Designing a nanobody against a VapC family toxin

The starting design is a nanobody modelled against a largely helical face of a type II toxin-antitoxin VapC family toxin from Anaerolineae. All structures and effects described here come from computation, not from experiment.

Target: MKSKFDVLIDSDAFVGWLLPADAHADHATKQFLAFEQSSTAIVTTNWVIAETATVLSHRKGQDLARLFLSMMEEGKFPIIRIDERLEEEAFAVFKTQEKKGTSMTDCANVAVMQRFAISYIYSFDRFYKHQRLDFEVVSS

Starting nanobody: EVQLVESGGGLVQTGDSLRLSCAASGSTFDSSMVAWFRQAPGKQRELVARVYYDGDTAYADFAKVRFTISRDTAKQTVYLQMSSLRPEDTAVYYCAVMSFYGSYWGQGTQVTVSS

In silico complex, binder last:
Amino acid sequence: MKSKFDVLIDSDAFVGWLLPADAHADHATKQFLAFEQSSTAIVTTNWVIAETATVLSHRKGQDLARLFLSMMEEGKFPIIRIDERLEEEAFAVFKTQEKKGTSMTDCANVAVMQRFAISYIYSFDRFYKHQRLDFEVVSS
Amino acid sequence: EVQLVESGGGLVQTGDSLRLSCAASGSTFDSSMVAWFRQAPGKQRELVARVYYDGDTAYADFAKVRFTISRDTAKQTVYLQMSSLRPEDTAVYYCAVMSFYGSYWGQGTQVTVSS
Repeated sequence: MKSKFDVLIDSDAFVGWLLPADAHADHATKQFLAFEQSSTAIVTTNWVIAETATVLSHRKGQDLARLFLSMMEEGKFPIIRIDERLEEEAFAVFKTQEKKGTSMTDCANVAVMQRFAISYIYSFDRFYKHQRLDFEVVSS
Repeated sequence: EVQLVESGGGLVQTGDSLRLSCAASGSTFDSSMVAWFRQAPGKQRELVARVYYDGDTAYADFAKVRFTISRDTAKQTVYLQMSSLRPEDTAVYYCAVMSFYGSYWGQGTQVTVSS
């Protein structure tokens, strides 16, 4: 069965897009353009949005975090909502994985990719490269 | 709908300067990243410089020293000031307004740098 979405977008990709000082800014700028040019179906989650807004507020300020939320709302960016079942699946991923400091958001991303058969994640987090999963990482 | 009008290209000699302009019509730049790209014959289009919604800027390595991107909010115009031009800067230069899931492009302006 073919997934409705091709790529799940992680928080560090949005941060790279919005912060020129971020180490991934050049990559994110080019990669989002590439997704558009190839008509790639991108999606994120409500937990990624919450994490991204918090990170932007801390790293730059509240005005940037507000702009991000407005862009997501006005652009009608596709969002998979983490419901109770996906939350339970995310907790299971978190309990099973062994890397110190892995975020619950990363674990929810894995659960979403498995449930929705999403083949790719756009993330710079090495967590995804060390998972024994049937999906690939878009980075570098 | 945003329409972008690029200007300022032309034929110049090595060492010369040019200022490219990108003016938006029908809409504003206020909440958008604006970028300059270039494409030389036989090469892929490459990012040159970008200016963010808050005025922060970023540059490709080849552009950091010789090129300056700036925004004039009053005129809704973005500029690319190019100095110390070299033959390898010969390309069509494109202005783009970019977002996560959409971009608008100008038609491009030719810059040709002769030795």

Numbering is sequential along each chain, not by an antibody scheme. In the nanobody's CDR3, F100 sits among target residues F14, W17, L18, F32, F68, M71, M72 and F77, while S103 hydrogen-bonds to target E36. In CDR2, R50 forms a salt bridge with target D26, D54 and D56 pair with target K60, and Y52 and Y53 lie against nonpolar side chains. Framework residues F37 and W105 rest on target L33. Each candidate mutates the current lead, initially this design, and is compared with it.

What happens with F100D and G102I, both in CDR3? The candidate ranks far lower. It has no reliable pose, so its contacts are unknown. G102 only grazed target E36, but F100 filled a hydrophobic pocket, where burying a charged aspartate would probably be costly.

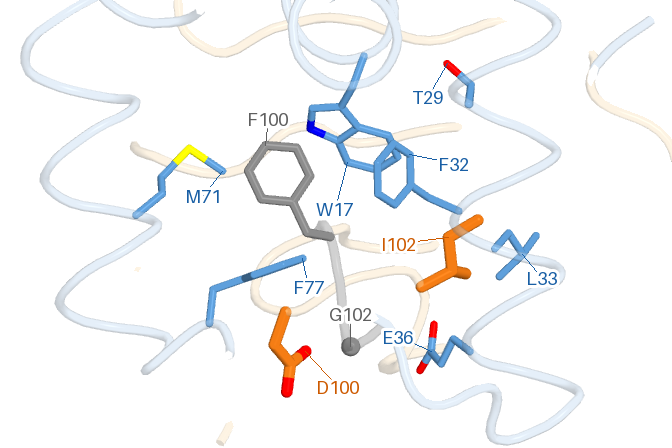
F100D and G102I laid onto the earlier pose near target W17, F32, E36 and F77, with old side chains gray, new ones orange and target residues blue. Here and below, any dashes link polar atoms that lie close in one sampled model; the text follows the consensus of the predictions, so the two can differ.

How do Y101S and S103R fare in the same loop? They are expected to reduce affinity sharply. Y101 lay against target G75 and hydrogen-bonded to the backbone of target M71, whereas serine hardly reaches the surface. R103 loses the hydrogen bonds to target E36 and only brushes target E74 and G75. Either loss could matter.

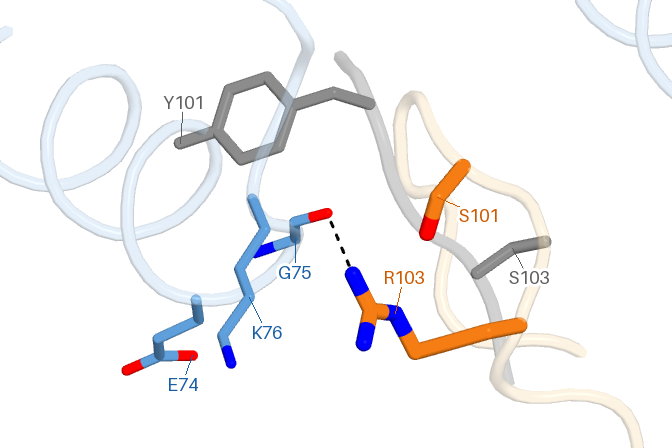
S103R and Y101S near target E74, G75 and K76, with the old binder laid onto the new pose.

Suppose Y53H in CDR2 is combined with S103L? This ranks much lower, and no dependable pose emerges. Y53 covered target L64 and L67 and hydrogen-bonded to the backbone of target L18. Histidine offers less nonpolar surface, and leucine lacks the hydroxyl that serine offered target E36.

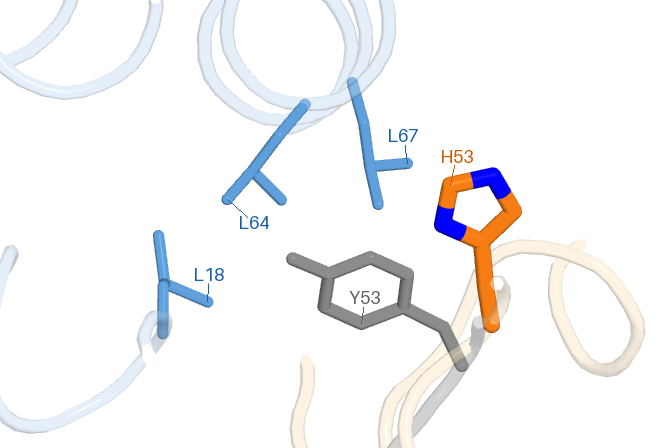
Y53H beside target L18, L64 and L67.

What about S31Y in CDR1 with Y52G in CDR2? Predicted affinity falls steeply. Y31 now packs against target L67, which serine scarcely reached. Glycine, however, strips away the ring that covered target L18 and P20, and the nanobody's R50 stops packing on target T29. The losses appear to outweigh the gain.

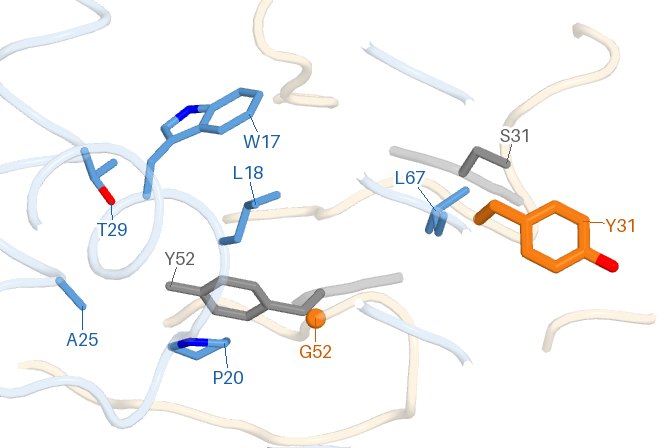
Y52G and S31Y with target L18, P20, T29 and L67.

Can tyrosines serve at two polar positions, as R50Y and S103Y? The pair ranks far below the current lead and cannot be placed with confidence. R50 hydrogen-bonded to target T29 and paired with target D26, a salt bridge that neutral tyrosine cannot make. A ring at 103 may also crowd target E36.

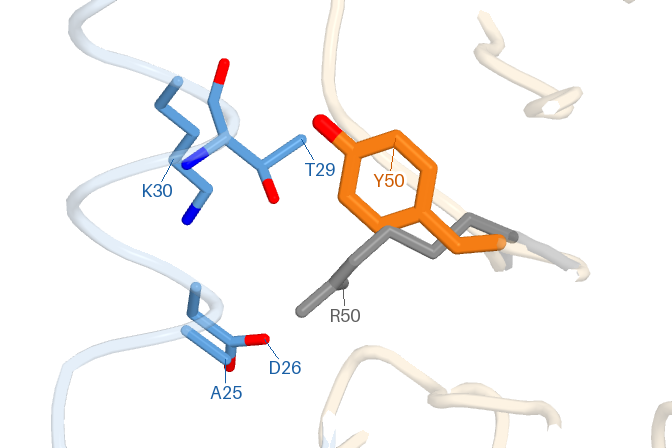
R50Y laid onto the earlier pose beside target D26, T29 and K30.

And S31Y paired with S103K? A large reduction in affinity is expected, with no trustworthy pose. Lysine might seem a natural partner for acidic target E36, but serine bonded to it through both backbone and side chain, an arrangement a long residue may disturb. The part played by Y31 cannot be separated.

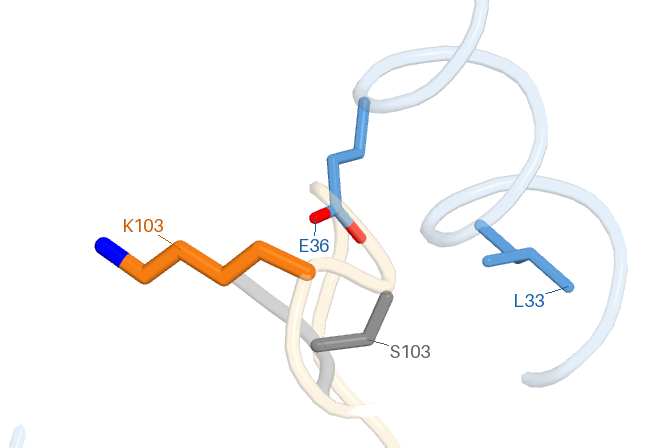
S103K laid onto the earlier pose near target L33 and E36.

What comes of D56R in CDR2 and M98L in CDR3? The candidate ranks higher and becomes the current lead. R56 keeps the contact with target P20 and packs along target K60, but replaces a salt bridge with two positive charges close together. L98 only skims target W17 and L33, where methionine packed. These contacts do not explain the gain, and neither mutation can claim it alone.

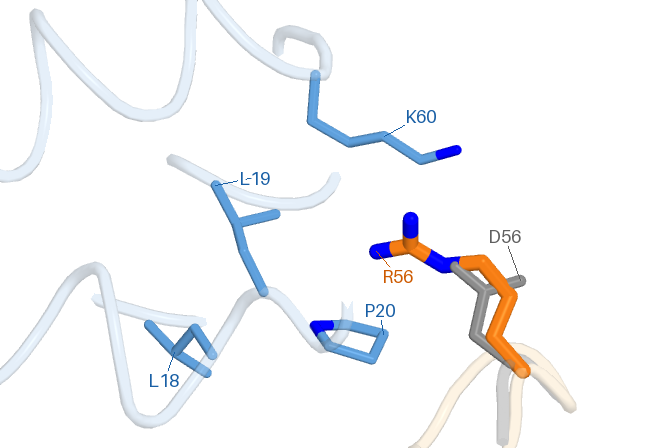
D56R near target L18, L19, P20 and K60.

With those two carried forward, how do M33W in CDR1 and F100W fare? They are expected to reduce affinity greatly, and the pose becomes uncertain. M33 and F100 both packed against target W17. Tryptophan keeps position 100 aromatic, but the pocket may lack room for it, and the added bulk at 33 could also interfere.

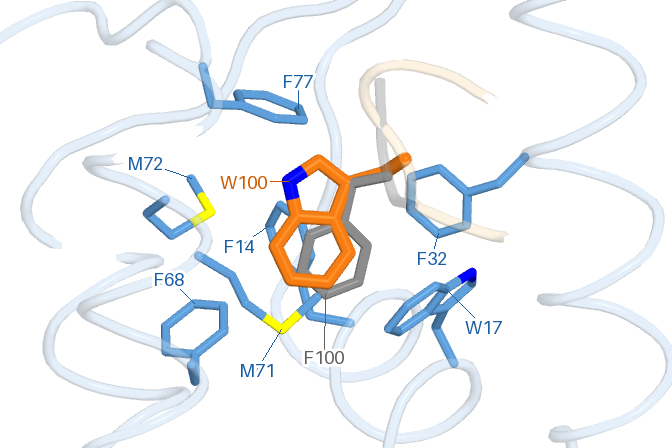
F100W among target F14, W17, F32, F68, M71, M72 and F77.

What if Y52W comes with F100K? This candidate ranks far lower and lacks a reliable pose. Tryptophan enlarges the ring that lay on target L18 and P20, while lysine brings a charge to the hydrophobic pocket. The pocket plausibly prefers phenylalanine's size and chemistry, though a second mutation clouds each comparison.

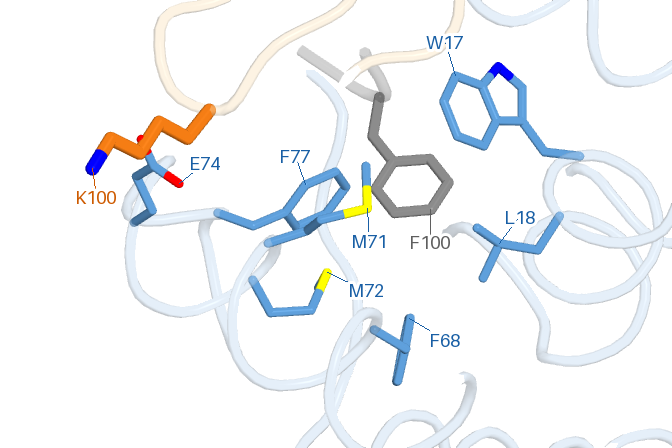
F100K laid onto the earlier pose near target W17, L18, F68, M71 and F77.

Where do R56F and S103H leave the design? It ranks much lower. F56 still touches target P20 but leaves target K60. H103 packs on target W17 and E36, keeping the backbone hydrogen bond to E36 but losing the side-chain one. Among other shifts, the nanobody's R50 loses its salt bridge to target D26. The new packing apparently fails to repay these polar losses.

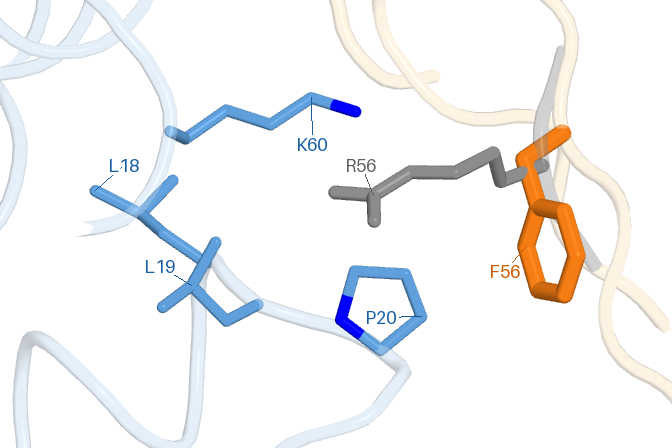
R56F near target L18, L19, P20 and K60.

How does the nanobody take D54R in CDR2 with S103D? Affinity is predicted to drop substantially, and no convincing pose is found. D54 only lightly touches target K60 in the current lead, but arginine would add another positive charge there. Aspartate at 103 would face acidic target E36, so repulsion is plausible at both sites.

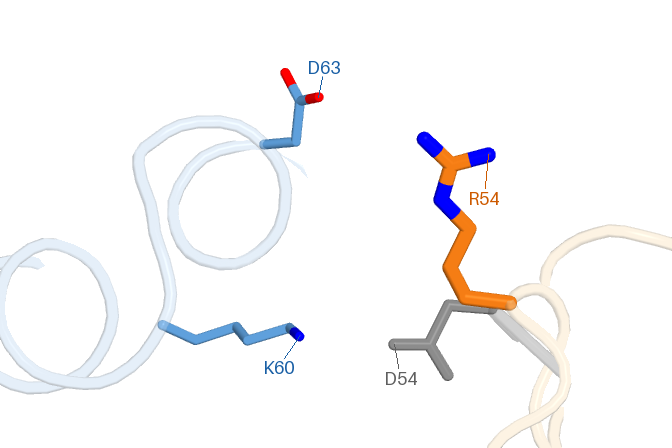
D54R laid onto the earlier pose near target K60 and D63.

What do S99R and G102R do in CDR3? Together they are expected to enhance affinity, and both join the current lead. The old residues made only glancing contacts, and so do the arginines: R99 with target W17, E36 and G75, and R102 with target E36. The nanobody's Y101 moves from target G75 onto target I42 and P78. That shift, or positive charge near E36, may account for the gain.

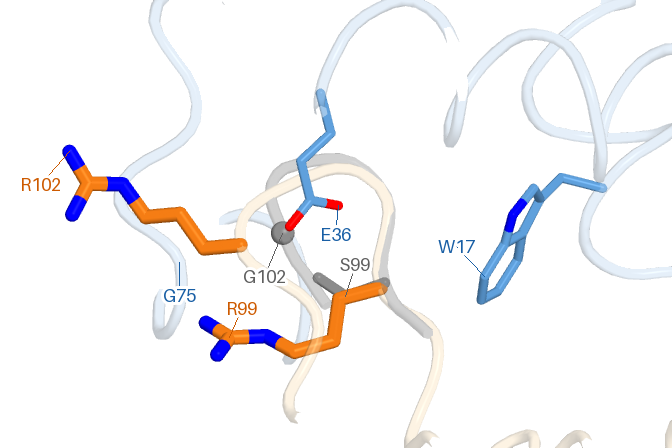
S99R and G102R near target W17, E36 and G75.

What does Y52L do on its own? It ranks far lower. Leucine still meets target P20 but loses target L18, and the salt bridges from R50 to target D26 and from D54 to target K60, both present in the current lead, disappear. Tyrosine's ring seems to position the surrounding CDR2 as well as cover nonpolar surface.

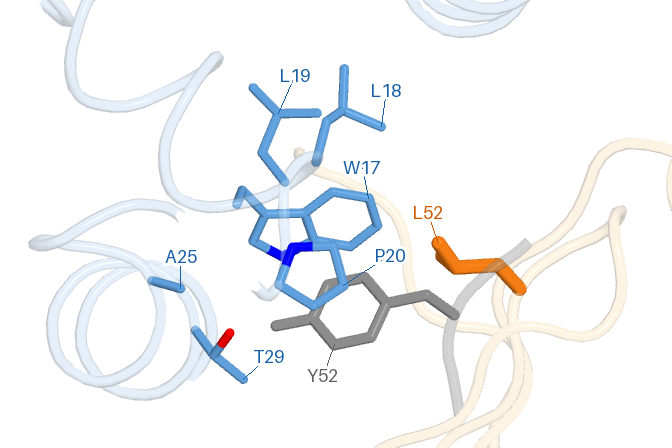
Y52L near target W17, L18, P20 and T29.

How about Y101R alone in CDR3? This mutation ranks higher and is carried forward. Arginine preserves tyrosine's packing against target I42, F77 and P78 and adds hydrogen bonds to the backbone of target G75 and K76. Its long stem and polar tip probably let it do both jobs, which the short serine tried earlier could not.

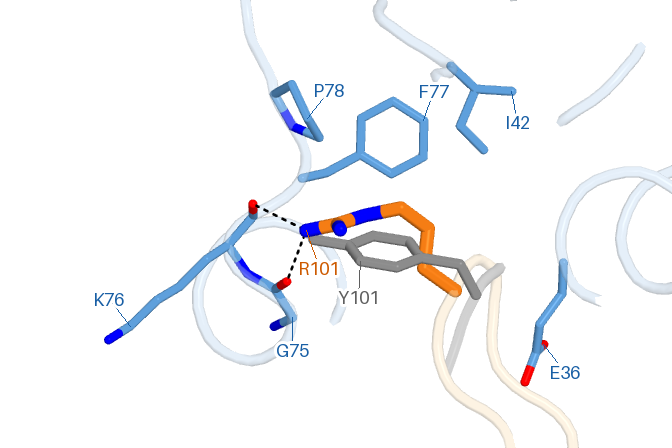
Y101R with target I42, G75, K76, F77 and P78.

Does L98I, a change of shape in CDR3, make a difference? It is expected to reduce affinity, so L98 stays. Isoleucine retains the packing on target L33 and adds target W17, so the contacts do not explain the decline. Branching next to the backbone may suit this loop less well.

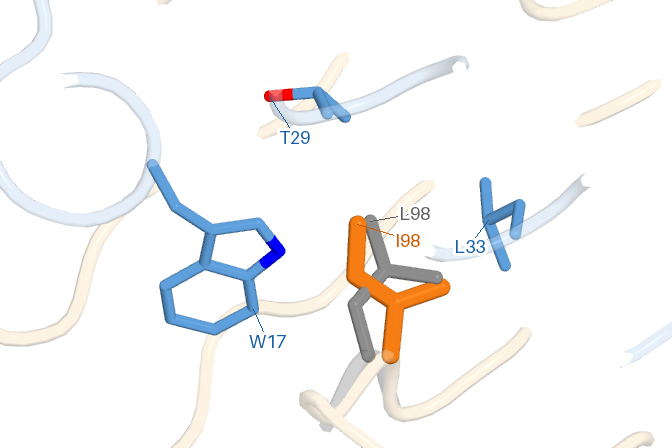
L98I near target W17, T29 and L33.

The best design overall carries D56R, M98L, S99R, Y101R and G102R. It ranks far higher than the start, and its interface is predicted with confidence.

Final nanobody: EVQLVESGGGLVQTGDSLRLSCAASGSTFDSSMVAWFRQAPGKQRELVARVYYDGRTAYADFAKVRFTISRDTAKQTVYLQMSSLRPEDTAVYYCAVLRFRRSYWGQGTQVTVSS

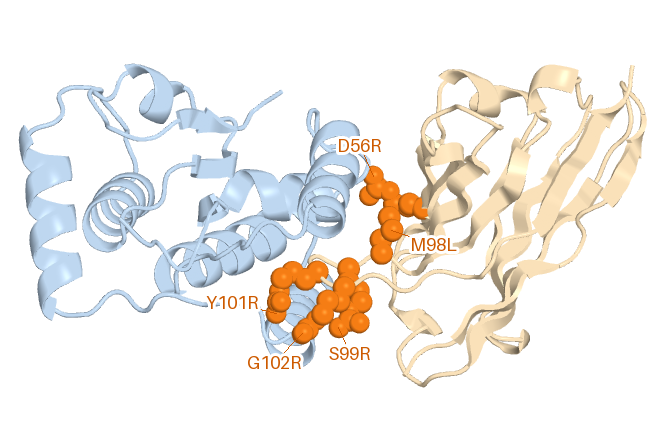
The whole final complex, with the target pale blue, the nanobody pale orange and side chains that differ from the start as orange spheres.

For this target, the predictions favor a nanobody with F100 in the hydrophobic pocket, Y52 over target L18 and P20, Y53 on target L64 and L67, and L98 and F37 against target L33. Around this core they favor R50 opposite target D26, D54 opposite target K60, and a small hydrogen-bonding serine at 103 beside target E36. Position 101 does best with arginine, which packs while reaching the target's backbone. Arginines at 56, 99 and 102 are also favored, though each arrived as part of a pair.

The predictions argue against charge or extra bulk at 100, larger residues at 103, shrinking Y52 and using isoleucine at 98. Only the last two were tested by single mutations, so the warnings about 100 and 103 rest on a consistent pattern across paired changes.